User: The target is an acyl-CoA thioester hydrolase from Alteromonadaceae: MPDSSPWQYPAPFVVSWKIQEQDIDHYQHVNNVAYLSQQENVAWQHSQSLGLSFEDYKALDRAMVIVRHELDYVKPAFREDELLCATWIVACDGRLQLTREFQYIRANTGETLYRGKTRFICVKLSSGQPARMPRPFAEVYQGAVIPATQGQ

The starting minibinder is: MSRRFSREERERILRMLDELAAEFPEDSNQRRFIRSMARRAREWFEEEDDGGISKAEILFLLRVLLAQAKFQYGLSDEAFARGRRLLEELS

Co-folded model of the target and the binder:
Amino acid sequence: MPDSSPWQYPAPFVVSWKIQEQDIDHYQHVNNVAYLSQQENVAWQHSQSLGLSFEDYKALDRAMVIVRHELDYVKPAFREDELLCATWIVACDGRLQLTREFQYIRANTGETLYRGKTRFICVKLSSGQPARMPRPFAEVYQGAVIPATQGQ
Amino acid sequence: MSRRFSREERERILRMLDELAAEFPEDSNQRRFIRSMARRAREWFEEEDDGGISKAEILFLLRVLLAQAKFQYGLSDEAFARGRRLLEELS
Repeated sequence: MPDSSPWQYPAPFVVSWKIQEQDIDHYQHVNNVAYLSQQENVAWQHSQSLGLSFEDYKALDRAMVIVRHELDYVKPAFREDELLCATWIVACDGRLQLTREFQYIRANTGETLYRGKTRFICVKLSSGQPARMPRPFAEVYQGAVIPATQGQ
Repeated sequence: MSRRFSREERERILRMLDELAAEFPEDSNQRRFIRSMARRAREWFEEEDDGGISKAEILFLLRVLLAQAKFQYGLSDEAFARGRRLLEELS
């Protein structure tokens, strides 16, 4: 059996995703919007696992909003496929910006179906304007930056 | 202090999103984004019916998407404030 990981980095945060009918387009494979929406789900679950909740963001009047996506649709996924959807925090300046990478694999084969790299910026919920990350969030996110990317 | 959306509250949210979308040209990225907010809201309302998401969580997610619209898609101050006030009222 292969003993190498299918993941582009060690220690992913992983969410399982069973492909359903609503995820399929008229070409009978997962539509590109569904992949992107799953990024939001995986990212929120990861942040929750690090101890950050939507109540914390609301109380501090902050949100992380998307500035840029770089997305690769490597291979199609189909109805009833089970995907393992990984994320890593690869950079955080502790002030304004957070960068995540994503990789989805087919659970039964380990083959990569999708990769993403997304840059977020912190804004006030009350105004939509850029604002500094609150200190507790900056500390959590910076502490979660994976070692493989800290020199970059 | 309802823990679940009423049908009337759901309709108010969807109507507000329709009004925000109408402020942008038919083929614009701005209008497409706001229409996607409405689609997500409908999906979240269905998940609320199934017990998979709370009213409070839906309201927060909609506020995040509203902030995204303001930051990246140029939603006007007045339209942003109108949407924010409705979501706060329903909290």

Expert: All structures and effects described here come from structure prediction, with no binding measured.

User: What do Phe60→Trp and Val64→Glu do to the binder?

Expert: Computed binding drops sharply, and no reliable complex emerges. In the starting design, Phe60 nestles among target Trp44, Phe54, Tyr57, Lys58 and Leu125, while Val64 touches target Ala63. Extra bulk and a charge may both suit this largely hydrophobic patch poorly.

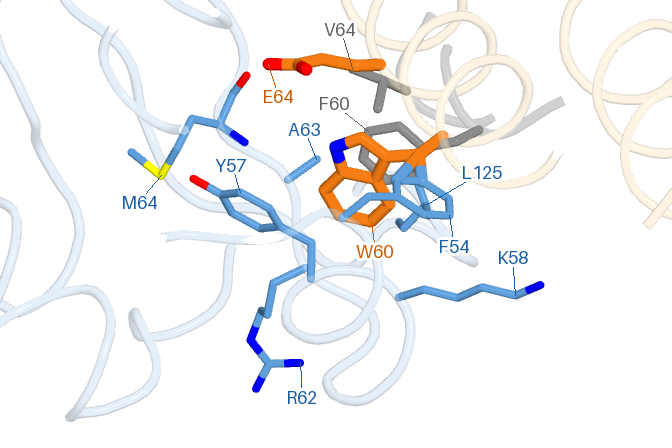
Phe60→Trp and Val64→Glu near target Phe54, Tyr57 and Ala63, with old side chains gray, new ones orange and target residues blue. Each close-up shows one of several predicted models, with close polar atoms joined by dashes; the text goes by what most predictions agree on, which may be fewer bonds.

User: What about Arg35→Glu with Ala56→Glu?

Expert: This mutant underperforms in silico. Position 35 has no lasting target contact either way. Glu56 still meets target Phe54, though a carboxylate is probably a poor partner for that ring. Binder Arg63 also ends up near the similarly charged target Lys58.

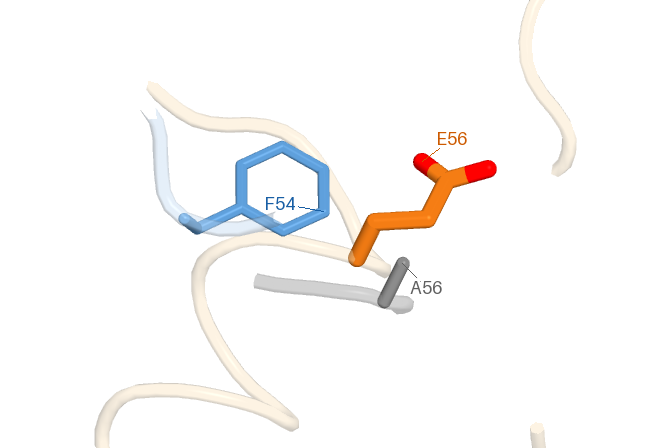
Ala56→Glu beside target Phe54.

User: And Arg40→Val, Ala56→Lys, Lys70→Ser and Phe80→Ser?

Expert: Computed binding falls steeply, leaving the binder's placement uncertain. Valine cannot keep Arg40's salt bridge to target Glu40, and the serines shorten side chains that rested on the target's Ser126–Gly128 loop. Lysine also brings charge toward target Phe54. Any of these could contribute.

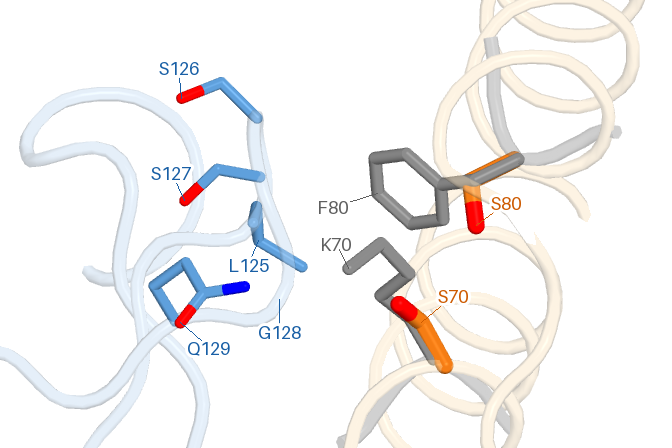
Phe80→Ser and Lys70→Ser, overlaid on the earlier pose, by target Ser126, Ser127 and Gly128.

User: How do Phe60→Met and Phe80→Ile fare?

Expert: They underperform badly in silico. Met60 keeps most of phenylalanine's neighbors but loses target Lys58, and Ile80 no longer holds against target Ser126 and Ser127. Both replacements are hydrophobic, which suggests that a flat ring matters at one or both sites.

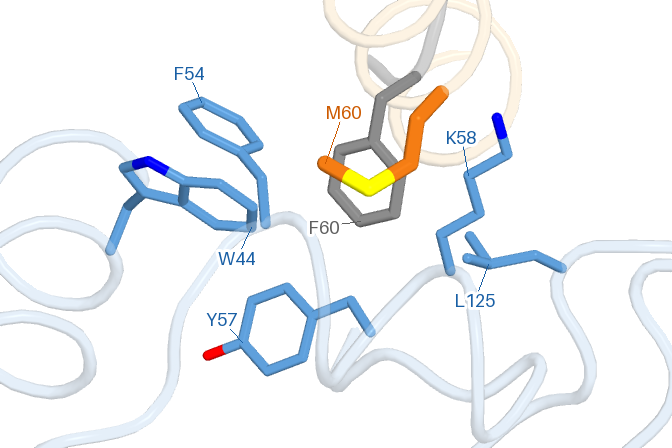
Phe60→Met among target Trp44, Phe54, Tyr57, Lys58 and Leu125.

User: What happens with Val64→Phe and Phe71→Leu?

Expert: Computed binding goes far down, without a dependable pose. Phe71 lay against target Val65, Val67, Ile121, Val123 and Pro130, and leucine offers less surface. Phenylalanine at 64 might crowd target Ala63, but the effects cannot be separated.

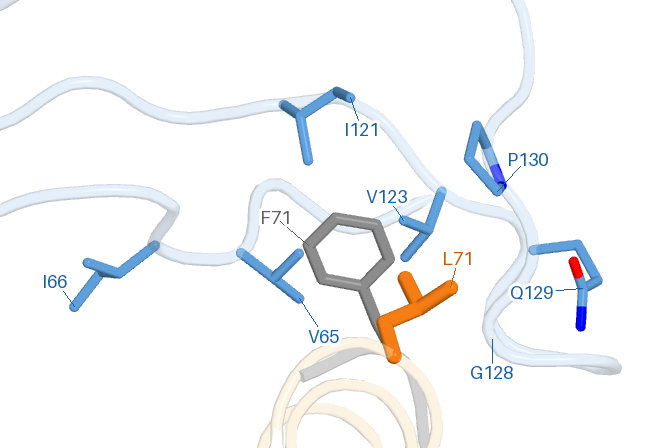
Phe71→Leu, overlaid on the earlier pose, near target Val65, Ile121, Val123 and Pro130.

User: Take Arg40→Gly, Ala56→Glu, Phe60→Pro and Arg63→Thr.

Expert: The mutant heavily underperforms in silico and cannot be placed with confidence. It gives up the salt bridge to target Glu40, the ring at 60 and the long side chain against target Leu125. Glycine and proline also tend to destabilize helices.

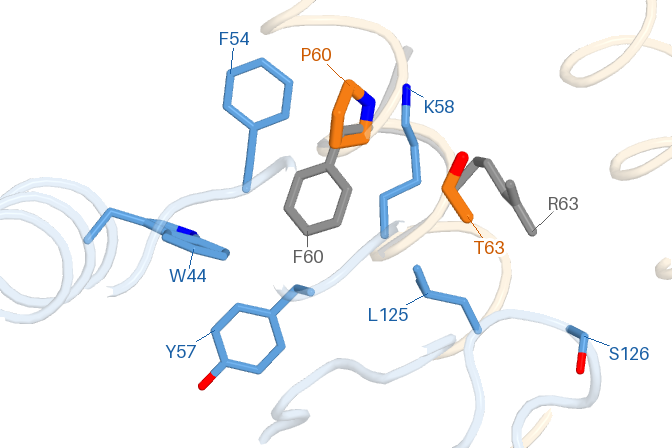
Phe60→Pro and Arg63→Thr, overlaid on the earlier pose, near target Trp44, Phe54 and Leu125.

User: What about Gln68→Thr with Arg84→Leu?

Expert: Computed binding goes down. Gln68 lay along target Val65 and Ile66 and hydrogen-bonded to the Ile66 backbone, whereas the shorter threonine only grazes them. Leu84 still touches target Ser126 but cannot make arginine's hydrogen bond to its backbone.

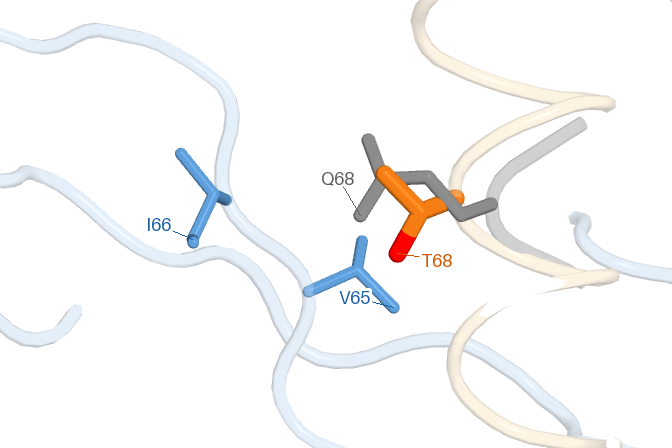
Gln68→Thr beside target Val65 and Ile66.

User: And Glu57→Ser, Phe60→Ala, Gln68→Ala and Phe71→Trp?

Expert: A large loss in computed binding follows, with no trustworthy pose. The smaller residues strip away surface that met target Phe54, its hydrophobic neighbors and Ile66. Tryptophan adds bulk near target Val65, though its own effect is unknown.

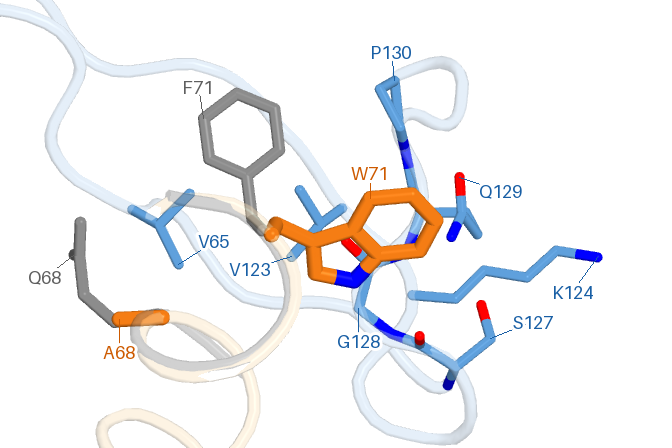
Phe71→Trp and Gln68→Ala, overlaid on the earlier pose, near target Val65, Val123 and Pro130.

User: How does Phe71→Val do alongside Arg84→Leu?

Expert: The pair underperforms in silico. Val71 keeps target Val65 and Ile121 but loses Val67, Val123 and Pro130. Leu84 again lacks the hydrogen bond to target Ser126. That shared loss could explain both Leu84 mutants, although neither isolates it.

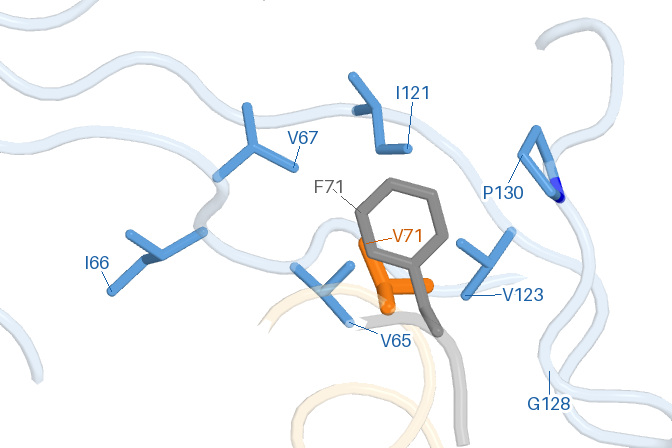
Phe71→Val near target Val65, Val67, Ile121, Val123 and Pro130.

User: What comes of Glu57→Lys, Leu61→Asp, Val64→Ile and Gln68→Arg?

Expert: Computed binding goes down markedly. Lys57, Ile64 and Arg68 keep their predecessors' packing partners, though Arg68 drops the hydrogen bond to target Ile66. Position 61 stays without a stable contact. These modest differences do not account for so large a fall.

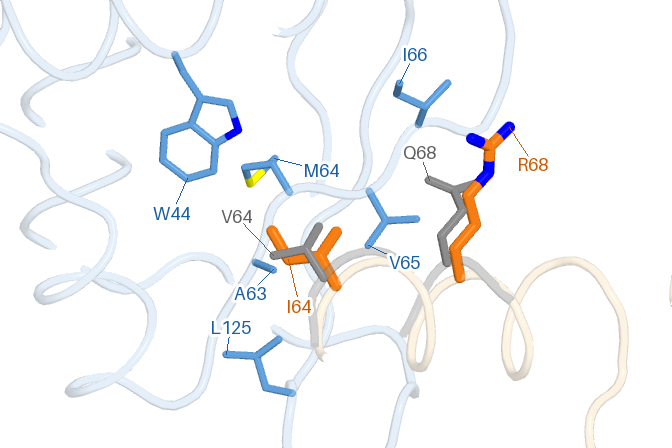
Val64→Ile and Gln68→Arg near target Ala63, Val65 and Ile66.

User: And Lys70→Tyr with Phe80→His?

Expert: This mutant underperforms by a wide margin in silico, with no convincing complex. Lys70 rested on target Gly128, and Phe80 on target Ser126 and Ser127. That loop may accommodate a rigid tyrosine or a smaller, more polar histidine poorly.

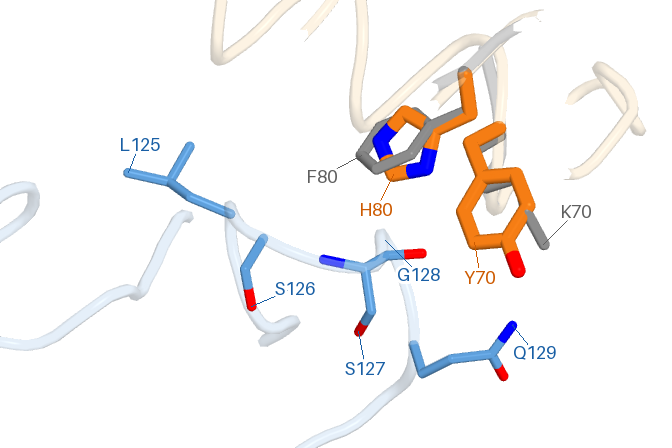
Phe80→His and Lys70→Tyr, overlaid on the earlier pose, by target Ser126, Ser127 and Gly128.

User: What about Glu57→Gln, Phe60→Ser, Ala67→Asp and Gln72→Leu?

Expert: Computed binding plunges, and the pose is unresolved. Ser60 removes the ring from the hydrophobic patch around target Phe54. Asp67 puts a charge where alanine brushed target Val65 and Val123. Either could be costly.

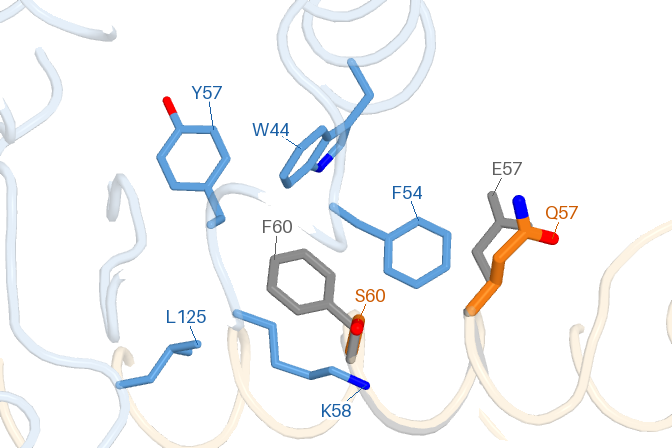
Phe60→Ser and Glu57→Gln, overlaid on the earlier pose, near target Trp44, Phe54 and Tyr57.

User: Consider Gln30→Pro, Arg63→Met, Gln68→Thr and Phe71→Val.

Expert: Computed binding is about unchanged. Position 30 remains off the interface, and Met63 takes over arginine's contact with target Leu125. Thr68 only skims the target, and Val71 retains just target Val65. Binder Leu61 now meets target Trp44 and Lys70 bonds to the target Ser127 backbone, perhaps compensating. Evidently neither Gln68 nor Phe71 is indispensable in the predictions.

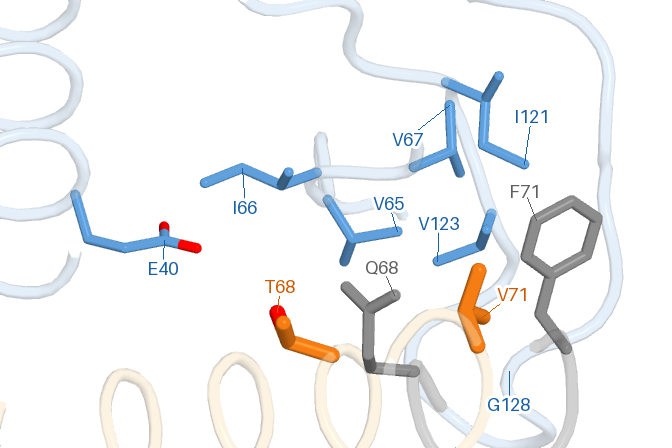
Phe71→Val and Gln68→Thr near target Glu40, Val65 and Ile66.

User: How about Gln68→Glu with Gln72→Ser?

Expert: In silico, the mutant roughly ties the starting design, still the best design so far. Glu68 preserves the hydrogen bond to target Ile66 but sits near negatively charged target Glu40. Ser72 bonds to the Ile66 backbone, where glutamine made only glancing contact. Repulsion and the new bond may cancel.

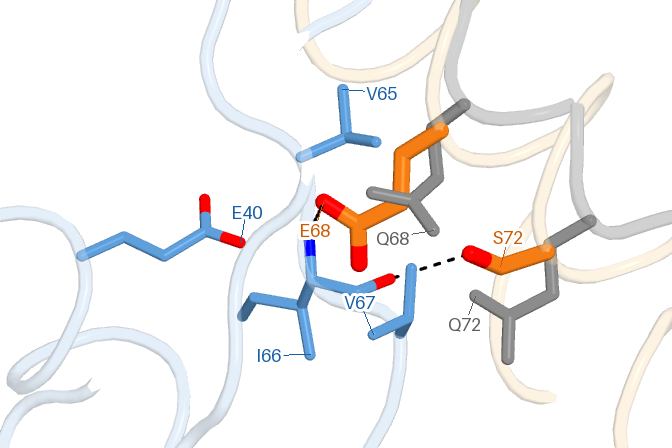
Gln68→Glu and Gln72→Ser near target Glu40 and Ile66.

User: What do Glu43→Tyr, Leu61→Arg, Arg63→Met and Ala81→Gln do?

Expert: This mutant outperforms the starting design in silico and becomes the best design so far. Previously unengaged positions now reach the target. Tyr43 leans on target Gln22, and Gln81 hydrogen-bonds to the target Ser126 backbone. Arg61 lies against target Trp44 and bonds to Asn41, a good use of a long side chain with a polar tip. Met63 keeps the contact with target Leu125, while binder Arg84 shifts its backbone bond from target Ser126 to Leu125. The broader interface probably helps, but no single substitution can be credited.

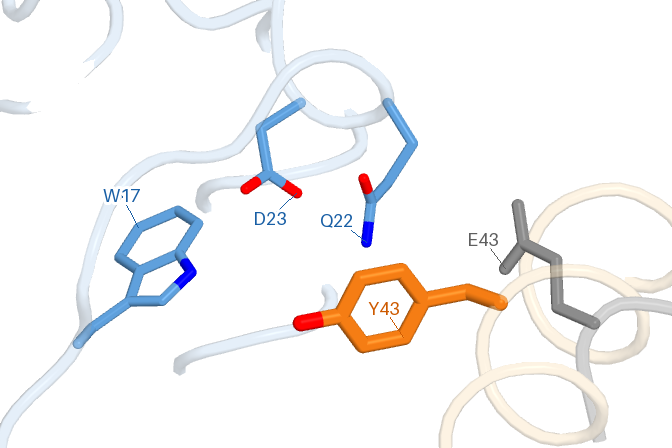
Glu43→Tyr near target Trp17, Gln22 and Asp23.

User: On that design, what about Phe71→Val and Gln72→Ser?

Expert: Computed binding goes up, and both substitutions are kept. Val71 gives up target Val67 and Pro130 but holds Val65 and Ile121, while Ser72 gains the hydrogen bond to the target Ile66 backbone. Binder Phe80 extends onto target Gly128, and Arg84 bonds to target Ser126 again. The smaller pair may let the helix settle against the target's strand. Each appeared earlier without a gain, so the benefit seems to depend on context.

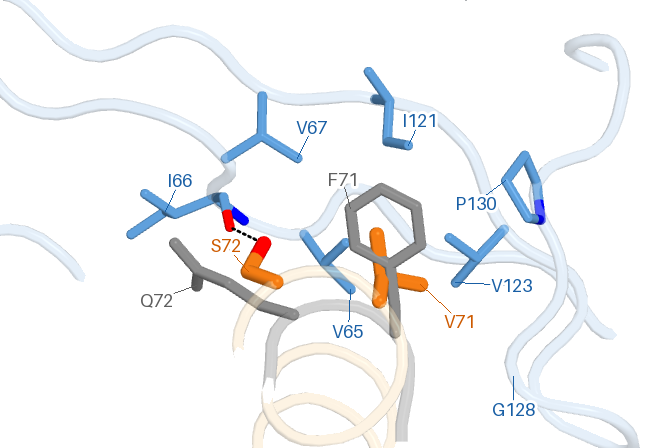
Phe71→Val and Gln72→Ser near target Val65, Ile66 and Ile121.

User: Which design comes out best overall?

Expert: That last mutant, which far outperforms the start in silico and has a confidently predicted interface. It carries Glu43→Tyr, Leu61→Arg, Arg63→Met, Phe71→Val, Gln72→Ser and Ala81→Gln.

Its sequence is: MSRRFSREERERILRMLDELAAEFPEDSNQRRFIRSMARRARYWFEEEDDGGISKAEILFRLMVLLAQAKVSYGLSDEAFQRGRRLLEELS

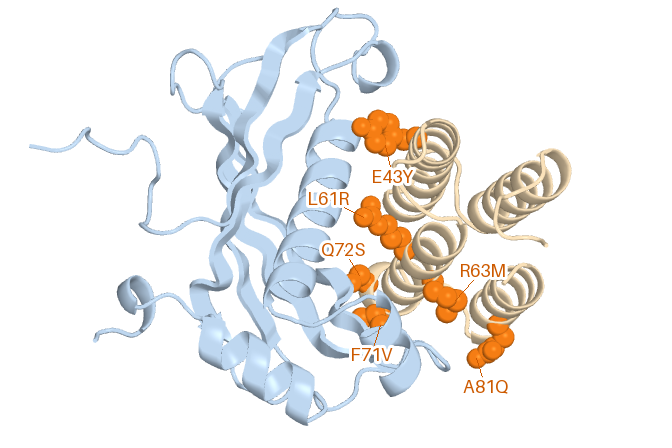
The final complex, with the target pale blue, the binder pale orange and side chains that differ from the start as orange spheres.

User: What does this target want from a binder?

Expert: The predictions favor Phe60 in the patch formed by target Trp44, Phe54, Tyr57 and Leu125, flanked by a small Ala56, a compact Val64 and the flexible Met63. Along the target's Ser126–Gly128 loop, they favor Phe80 for packing, with Lys70, Gln81 and Arg84 donating hydrogen bonds to the backbone. At the strand carrying target Val65 and Ile66, a small hydrophobic Val71 and a short polar Ser72 work together beside Gln68. Arg40 pairs with target Glu40, Arg61 reaches target Asn41 and Trp44, and Tyr43 extends the interface to target Gln22.

They argue against replacing Phe60, Val64 or Phe80, putting charge at 56, or removing the hydrogen-bonding tips of Arg40 and Arg84. Every mutant changed several residues, so these preferences are inferred from combinations.